Antibody Fv edits against a transcription-repair-coupling factor C-terminal domain-containing protein from Planctomycetota

Target sequence: MLEDELNDLFGRICPEVQKLLELAEIRILASAAGMRAITLNGNDIVFSLEKDNSKKVIDIFAKAPGKLRIPDPLTAYIRLESKYLEPDTICAVLRKMLRKKG

Starting heavy chain (HC) and light chain (LC), each numbered sequentially: VH: EVQLVESGGGLVQPGGSLRLSCAASGFTFSYLAMNWVRQAPGKGLEWVSYIKYGGNLKYYADSVKGRFTISRDNAKNSLYLQMNSLRAEDTAVYYCARDGTYDGGYITLYGLSYWGQGTLVTVSS VL: DIVMTQSPLSLPVTPGEPASISCRSSQSLQDSDGIHWLDWYLQKPGQSPQLLIYLASKRASGVPDRFSGSGSGTDFTLKISRVEAEDVGVYYCMQDQESTTFGQGTRLEIK

Computed backbone of the complex, before any changes:
Amino acid sequence: MLEDELNDLFGRICPEVQKLLELAEIRILASAAGMRAITLNGNDIVFSLEKDNSKKVIDIFAKAPGKLRIPDPLTAYIRLESKYLEPDTICAVLRKMLRKKG
Amino acid sequence: EVQLVESGGGLVQPGGSLRLSCAASGFTFSYLAMNWVRQAPGKGLEWVSYIKYGGNLKYYADSVKGRFTISRDNAKNSLYLQMNSLRAEDTAVYYCARDGTYDGGYITLYGLSYWGQGTLVTVSS
Amino acid sequence: DIVMTQSPLSLPVTPGEPASISCRSSQSLQDSDGIHWLDWYLQKPGQSPQLLIYLASKRASGVPDRFSGSGSGTDFTLKISRVEAEDVGVYYCMQDQESTTFGQGTRLEIK
């Protein structure tokens, strides 16, 4: 894991750098899944897709803790339960879903 | 041809239980979320419950929380509603409705796009 | 829960004339991207409900173009440009912004 290599080389990574690495990982995983952008809108995580990847999105988010809506082929919404709305929890959910599915 | 066929309705006493079934055909059931919506005689529509396509996320109207359980079996293309501790106000026609559509590789997950014929539940002494 | 209020509750119409049904929500149904989580359903006599309009303005498959939806925020309208006999039934708006709720229905009848 890149984080482990950095820790071995330079000592303990400060919390700010660790957060940046987590966000960078999410961006890389999302891009691999065909997502151009991820934004927050109220209780929704909104995914902008480069192409119609609706079947892949369904597979990726089948077990996400939120209602998935795909109103058109280029846009997906996950309506999270309120207990998952904290920023670190949202990031953990995204990493888990995007890593696990692929 | 898309079909949703509800069954399991009937007459039951207050405090009793019933299990409703909805048999789906003509579409890929495992890609679409499902809902139960009810309509009391002479009244409007009331949403009851939602289940995600994978079956692991469920939502309920406050009026039925703790008493009703939604479930699905994607291998059997079936949706269920277990209703316990029934009350007179639960008397209604119960519809299953699919959330979204699937048309030859194009999937949307929004809108109650198809509804079954409904099954009547009567809760009466 | 978001309360959905329809008006009128009863709407007698002469065939060939336009009809308009209003739906108001207690909270905004608009997302930041301009999406409105508002649908319209028709229940014809003796039938199950059917989807007419989704996302405020998009017609469902097979719905004639005499039906149109408009509105934003808290105020939404379903219009029928020329009412036909087969349009008789009860019209419901439904919101999906926060917990699914229906309006109380508008009964459209031919005079």

All structures and changes in binding were computed, not measured.

1. HC Tyr50→Thr with LC Leu55→Phe gave a poorer predicted binder than the starting design, which served as the template until a mutant surpassed it. HC Tyr50 had rested against target Lys67, and LC Leu55 against target Pro71. The mutant could not be placed reliably on the target, so its contacts offered no explanation.

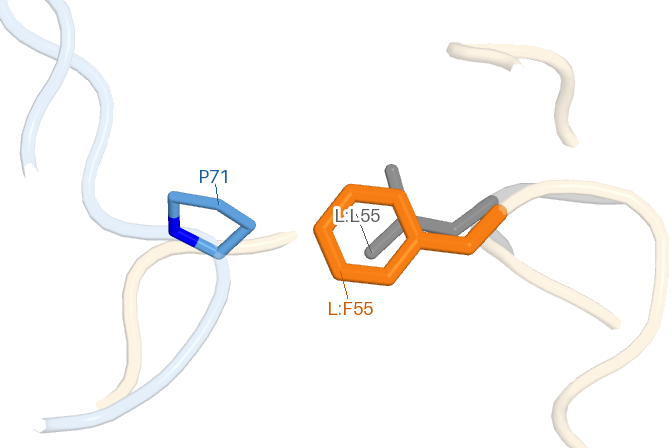
LC Leu55→Phe beside target Pro71, overlaid on the template's pose, with the old side chain gray, the new one orange and the target blue. The close-ups each come from a single predicted structure, whose polar contacts are dashed; only those that persist from model to model count as bonds in the text.

2. HC Asn56→Gly, Ile107→Val and Tyr110→Asn came out far behind in the prediction. HC Ile107 had leaned on target Lys55 and Ile58 in a helix, while the other two made only glancing contact. Shrinking all three side chains may have removed useful packing, but the new pose was too uncertain to tell.

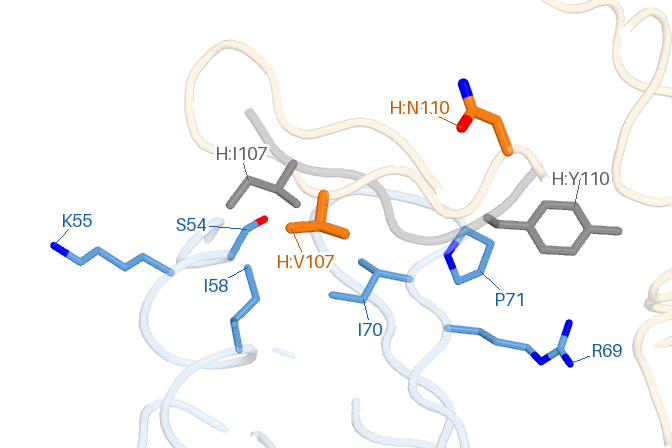
HC Ile107→Val and Tyr110→Asn with target Lys55, Ile58, Arg69 and Ile70.

3. HC Tyr50→Ile with LC Leu55→Ser was predicted to bind much more weakly. No dependable pose emerged. The smaller replacements may have covered target Lys67 and Pro71 less well, though neither edit could be blamed separately.

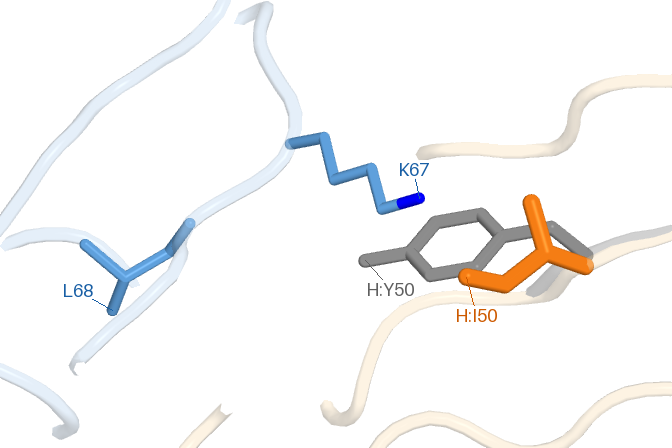
HC Tyr50→Ile near target Lys67 and Leu68, overlaid on the template's pose.

4. For HC Tyr50→Leu and Leu109→Ile, the predicted effect was strongly negative. HC Leu109, in CDR-H3, had nestled among target Ile58, Leu68, Arg69 and Ile70, its backbone hydrogen-bonded to that of Ile70. Isoleucine branches closer to the backbone and might fit there poorly, but the pose was unresolved and the HC Tyr50 ring was also gone.

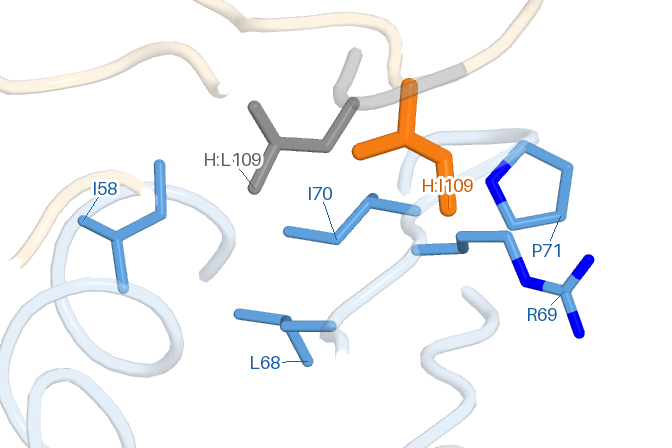
HC Leu109→Ile among target Ile58, Leu68, Arg69 and Ile70, overlaid on the template's pose.

5. The mutant with HC Tyr31→Ser, Tyr59→Lys and Tyr110→Leu was expected to be a weaker binder. HC Tyr31 had lain against target Lys55 and hydrogen-bonded to it; the other tyrosines only grazed the target. A new lysine near target Lys67 and Arg79 could have been repelled, although there was no trustworthy pose to support this.

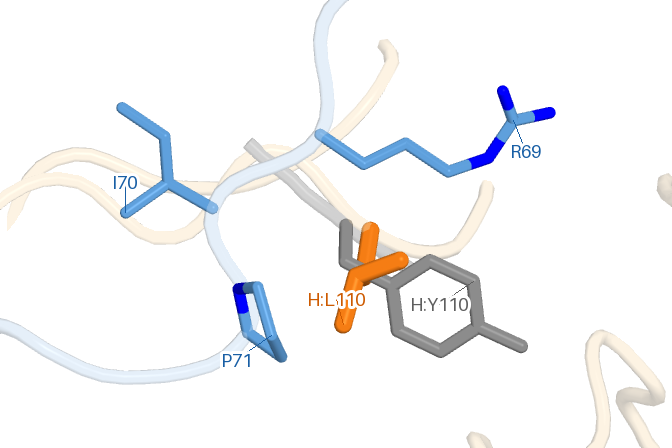
HC Tyr110→Leu with target Arg69, Ile70 and Pro71.

6. HC Tyr53→Met, Tyr106→Glu and Thr108→Leu produced a better predicted binder, which became the template. HC Leu108 lay against target Asp72 and Pro73, whereas threonine had only skimmed the surface. HC Met53 kept contact with target Ala62 and Leu68 but lost tyrosine's hydrogen bonds to the target backbone. HC Glu106 still met target Pro73, though close to the like charge of target Asp52. The leucine's added packing plausibly outweighed these costs, but it was not tested alone.

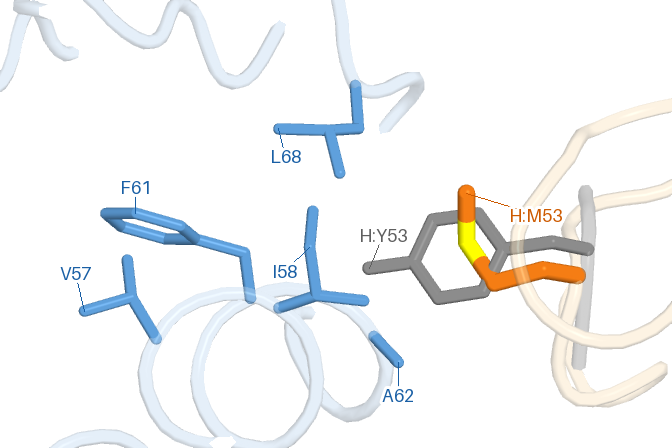
HC Tyr53→Met with target Ile58, Phe61, Ala62 and Leu68.

7. HC Tyr110→Val with LC Asp33→Asn came out ahead in the prediction, and both edits were carried forward. LC Asp33 had hardly reached target Tyr77; asparagine, whose amide can donate as well as accept, hydrogen-bonded to target Asn41 and Tyr77. HC Val110 brushed target Ile70 and Pro71, where the template's tyrosine had no lasting contact. Hydrogen bonds also appeared between the backbones of HC Gly54 and target Ala62, and between LC Asp31 and target Tyr77.

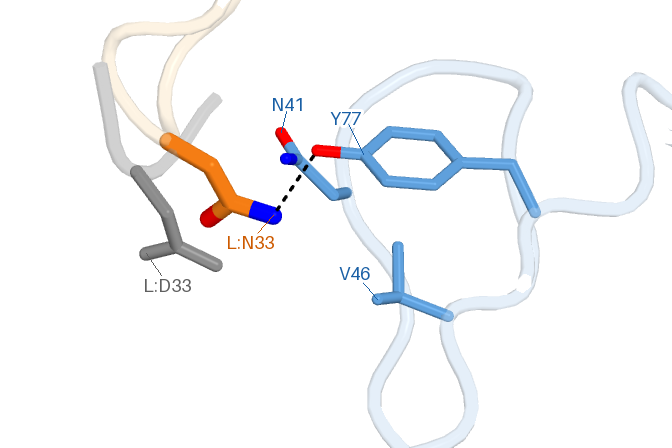
LC Asp33→Asn with target Asn41, Val46 and Tyr77.

8. With HC Leu108→Thr, HC Leu109→Tyr and LC Gln97→Leu, the Fv was predicted to bind far more weakly. HC Tyr109 held on to target Ile70 but lost Ile58, Leu68 and Arg69, suggesting that its polar-tipped ring did not fit the leucine's site. HC Thr108 gave up close contact with target Asp72 and Pro73, and the HC Gly54 bond disappeared. LC Leu97 retained the hydrogen bond to target Arg79, which came from the binder's backbone.

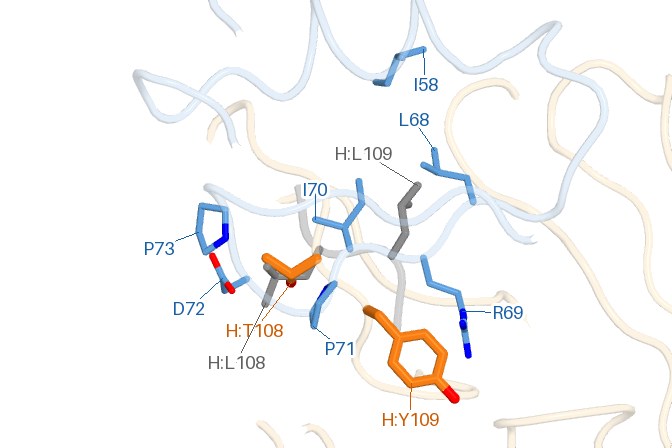
HC Leu109→Tyr and Leu108→Thr with target Ile58 and Leu68 through Pro73.

9. HC Tyr50→Arg, Tyr59→Phe and Leu109→Phe made a much poorer predicted binder. Its position on the target was uncertain. Arginine would have put a positive charge beside target Lys67, and phenylalanine more bulk between target Ile58 and Ile70; either might have contributed.

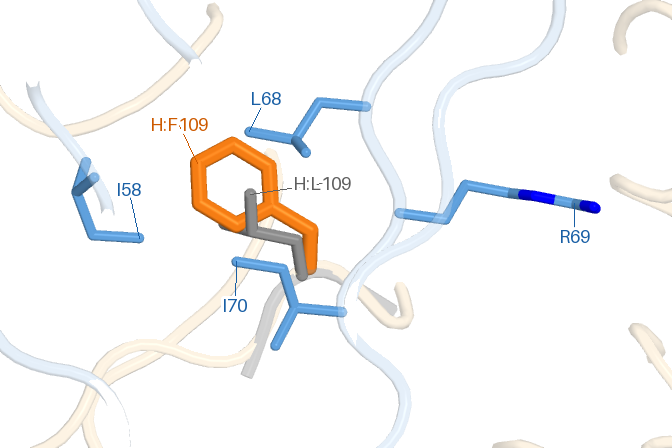
HC Leu109→Phe with target Ile58, Leu68, Arg69 and Ile70.

10. The predicted effect of HC Tyr50→Trp, HC Leu108→Ser and LC Asp31→Glu was negative. Tryptophan preserved the contact with target Lys67, but the small HC Ser108 no longer reached target Asp72 and Pro73. The longer LC Glu31 lost aspartate's hydrogen bond and packing with target Tyr77. A salt bridge gained between LC Asp96 and target Arg69 apparently did not compensate.

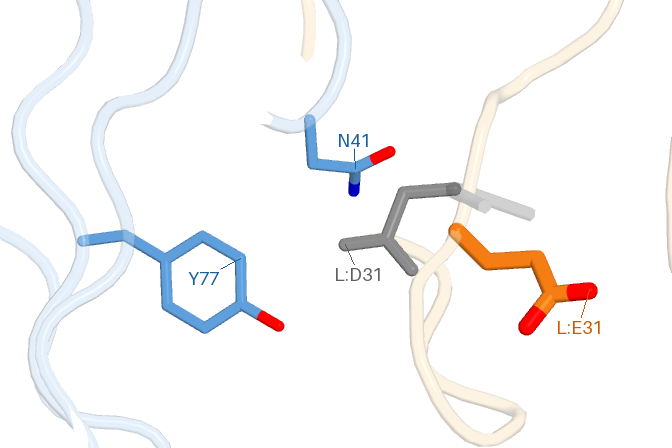
LC Asp31→Glu with target Asn41 and Tyr77.

11. HC Asn56→Asp with Leu109→Pro was expected to be a much weaker binder. Proline has no backbone NH to donate, and the hydrogen bond with target Ile70 vanished, along with contact with target Ile58 and Leu68. HC Asn56 had bonded to the backbone of target Lys63, whereas aspartate made no persistent contact. The nearby HC Gly54 bond was lost too.

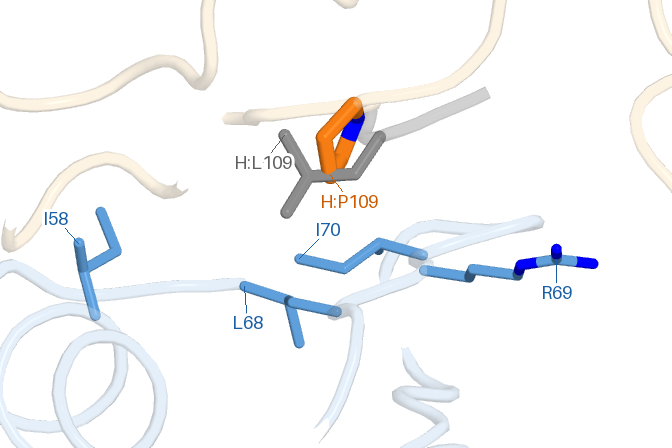
HC Leu109→Pro with target Ile58, Leu68, Arg69 and Ile70.

12. HC Leu108→Thr, HC Leu109→Phe and LC Gln97→Leu came out behind in the prediction. HC Thr108 again lost target Asp72 and Pro73, and the HC Gly54 bond broke, but HC Phe109 kept the leucine's contacts. Only a hydroxyl at HC position 109 separated this from mutant 8, so the larger predicted loss there pointed to that group, probably ill suited to the mostly nonpolar site.

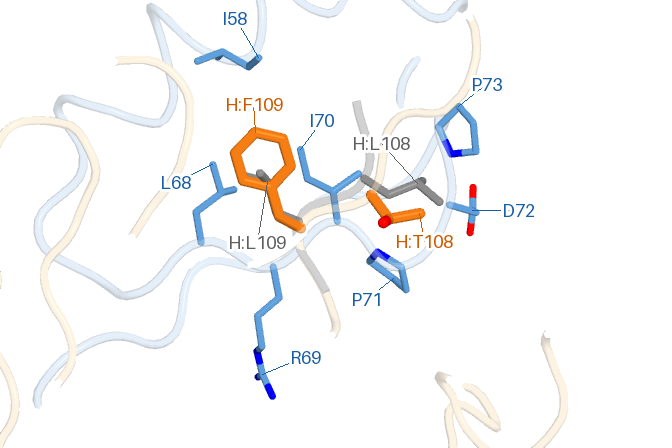
HC Leu109→Phe and Leu108→Thr with target Ile58 and Leu68 through Pro73.

13. Combining HC Asn56→Asp, Tyr59→Ile and Leu109→Pro had a strongly negative predicted effect. HC Pro109 sat against target Ile70 and Pro71, without the backbone hydrogen bond or the reach to target Ile58 and Leu68. HC Asp56 touched target Lys63 but did not bond to its backbone, perhaps for want of a donor. HC Ile59 lost tyrosine's faint contact with target Lys67 and Glu81.

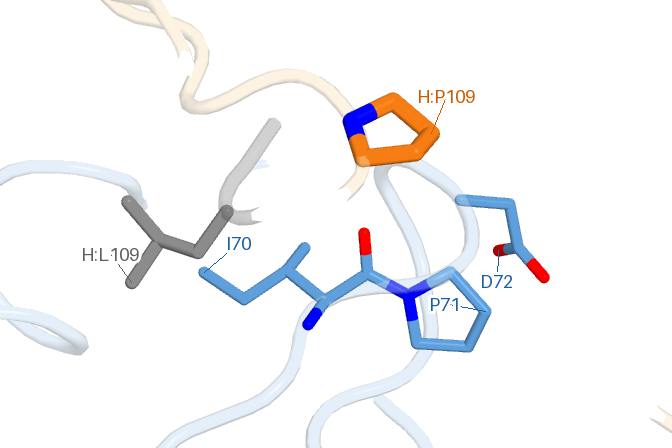
HC Leu109→Pro with target Ile70, Pro71 and Asp72, the template overlaid on the mutant's pose.

14. The mutant carrying HC Lys52→Phe, LC Asp31→Asn and LC Asp96→Tyr was predicted to bind more tightly and became the template. HC Lys52 had hydrogen-bonded to the backbone of target Phe61, Ala64 and Gly66; phenylalanine instead lay against target Ala62, Lys63, Lys67 and Leu68. LC Asn31 kept the bond to target Tyr77. LC Tyr96 lost a salt bridge with target Lys67 but kept its backbone bond to target Arg69, and HC Glu106 gained a bond to the backbone of target Ser54. Broader nonpolar contact and fewer charges to strip of water may have helped, though no edit was isolated.

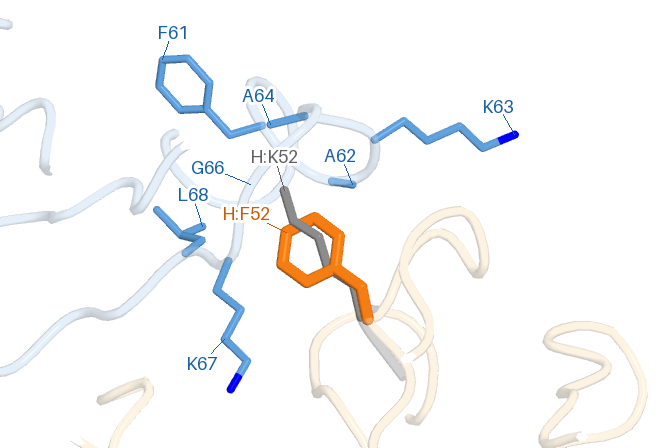
HC Lys52→Phe with target Ala62, Lys63, Lys67 and Leu68.

15. HC Phe52→Leu, Leu57→Val and Val110→His yielded a poorer predicted binder. HC Leu52 retained target Ala62 and Leu68 but not Lys63 or Lys67, while HC Val57 and His110 kept their predecessors' partners. HC Gly54 and Asn56 lost bonds to the backbone of target Ala62 and Lys63. Although HC Tyr50 gained one to target Leu68, CDR-H2 seemed to fit the target loop less closely.

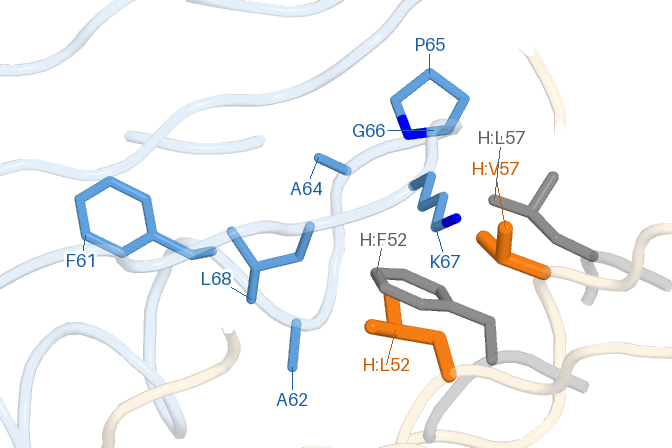
HC Phe52→Leu and Leu57→Val with target Ala62, Pro65, Gly66, Lys67 and Leu68.

16. HC Asn56→Arg, LC Leu55→Phe and LC Tyr96→Leu came out far behind in the prediction. Arginine found no stable partner, forfeiting asparagine's bonds to the backbone of target Lys63 and Ala64, and HC Phe52 and Gly54 lost contacts as well. LC Leu96 lacked the backbone bond to target Arg69. LC Phe55 extended its contact from target Pro71 to Arg69 and Tyr77, but the gains apparently could not offset these losses.

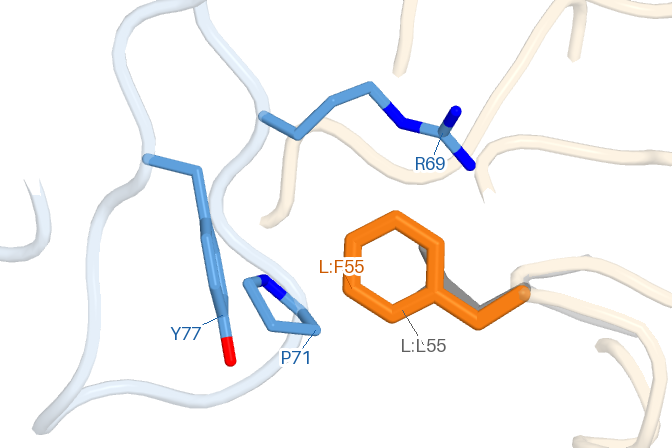
LC Leu55→Phe with target Arg69, Pro71 and Tyr77, the template overlaid on the mutant's pose.

17. HC Leu109→Trp with LC Asn31→Met was expected to be a far weaker binder. The modelled complex was too uncertain to read contacts from. Tryptophan may have been too large for the site by target Ile58 and Leu68, and methionine would be a poor substitute in the hydrogen bond to target Tyr77.

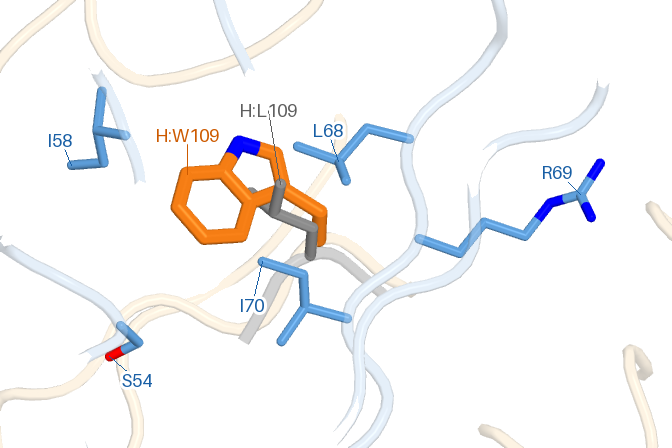
HC Leu109→Trp with target Ser54, Ile58, Leu68, Arg69 and Ile70.

Mutant 14 was the best overall, a far better predicted binder than the start, with a confidently modelled interface. It carried HC Lys52→Phe, Tyr53→Met, Tyr106→Glu, Thr108→Leu and Tyr110→Val, together with LC Asp31→Asn, Asp33→Asn and Asp96→Tyr.

Final sequence: VH: EVQLVESGGGLVQPGGSLRLSCAASGFTFSYLAMNWVRQAPGKGLEWVSYIFMGGNLKYYADSVKGRFTISRDNAKNSLYLQMNSLRAEDTAVYYCARDGTYDGGEILLVGLSYWGQGTLVTVSS VL: DIVMTQSPLSLPVTPGEPASISCRSSQSLQNSNGIHWLDWYLQKPGQSPQLLIYLASKRASGVPDRFSGSGSGTDFTLKISRVEAEDVGVYYCMQYQESTTFGQGTRLEIK

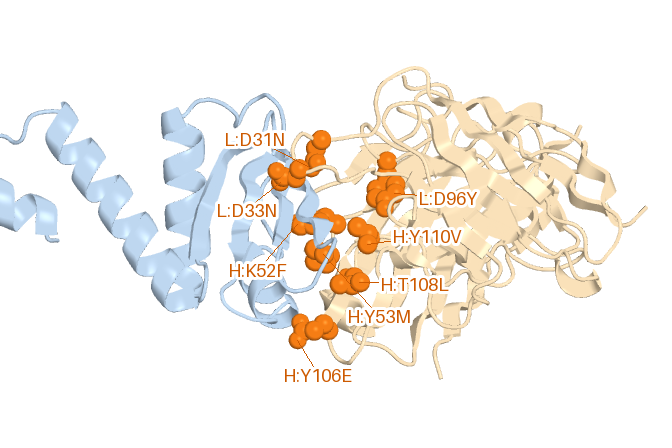
The final complex, with the target pale blue, the binder pale orange and side chains that differ from the start as orange spheres.

Because edits always came in groups, the preferences of single positions were inferred. The predictions favored leucine at HC 109, lodged between target Ile58 and the Leu68–Ile70 strand with its backbone bonded to Ile70, and another leucine at HC 108 covering target Asp72 and Pro73. In CDR-H2 they favored aromatic rings, HC Tyr50 and Phe52, against target Lys67 and its neighbors, with HC Gly54 and Asn56 bonding to the backbone of the target's Ala62–Ala64 loop. On the light chain they favored neutral amides at LC 31 and 33 facing target Tyr77, with backbone bonds retained from LC 96 and 97 to target Arg69 and Arg79.

The predictions disfavored every mutant that replaced HC Leu109, Tyr50 or Asn56, or shortened HC Leu108 or Phe52. The clearest things to avoid were proline and tyrosine at HC 109: the first removed the backbone hydrogen bond, and the second gave up most of the nonpolar contact.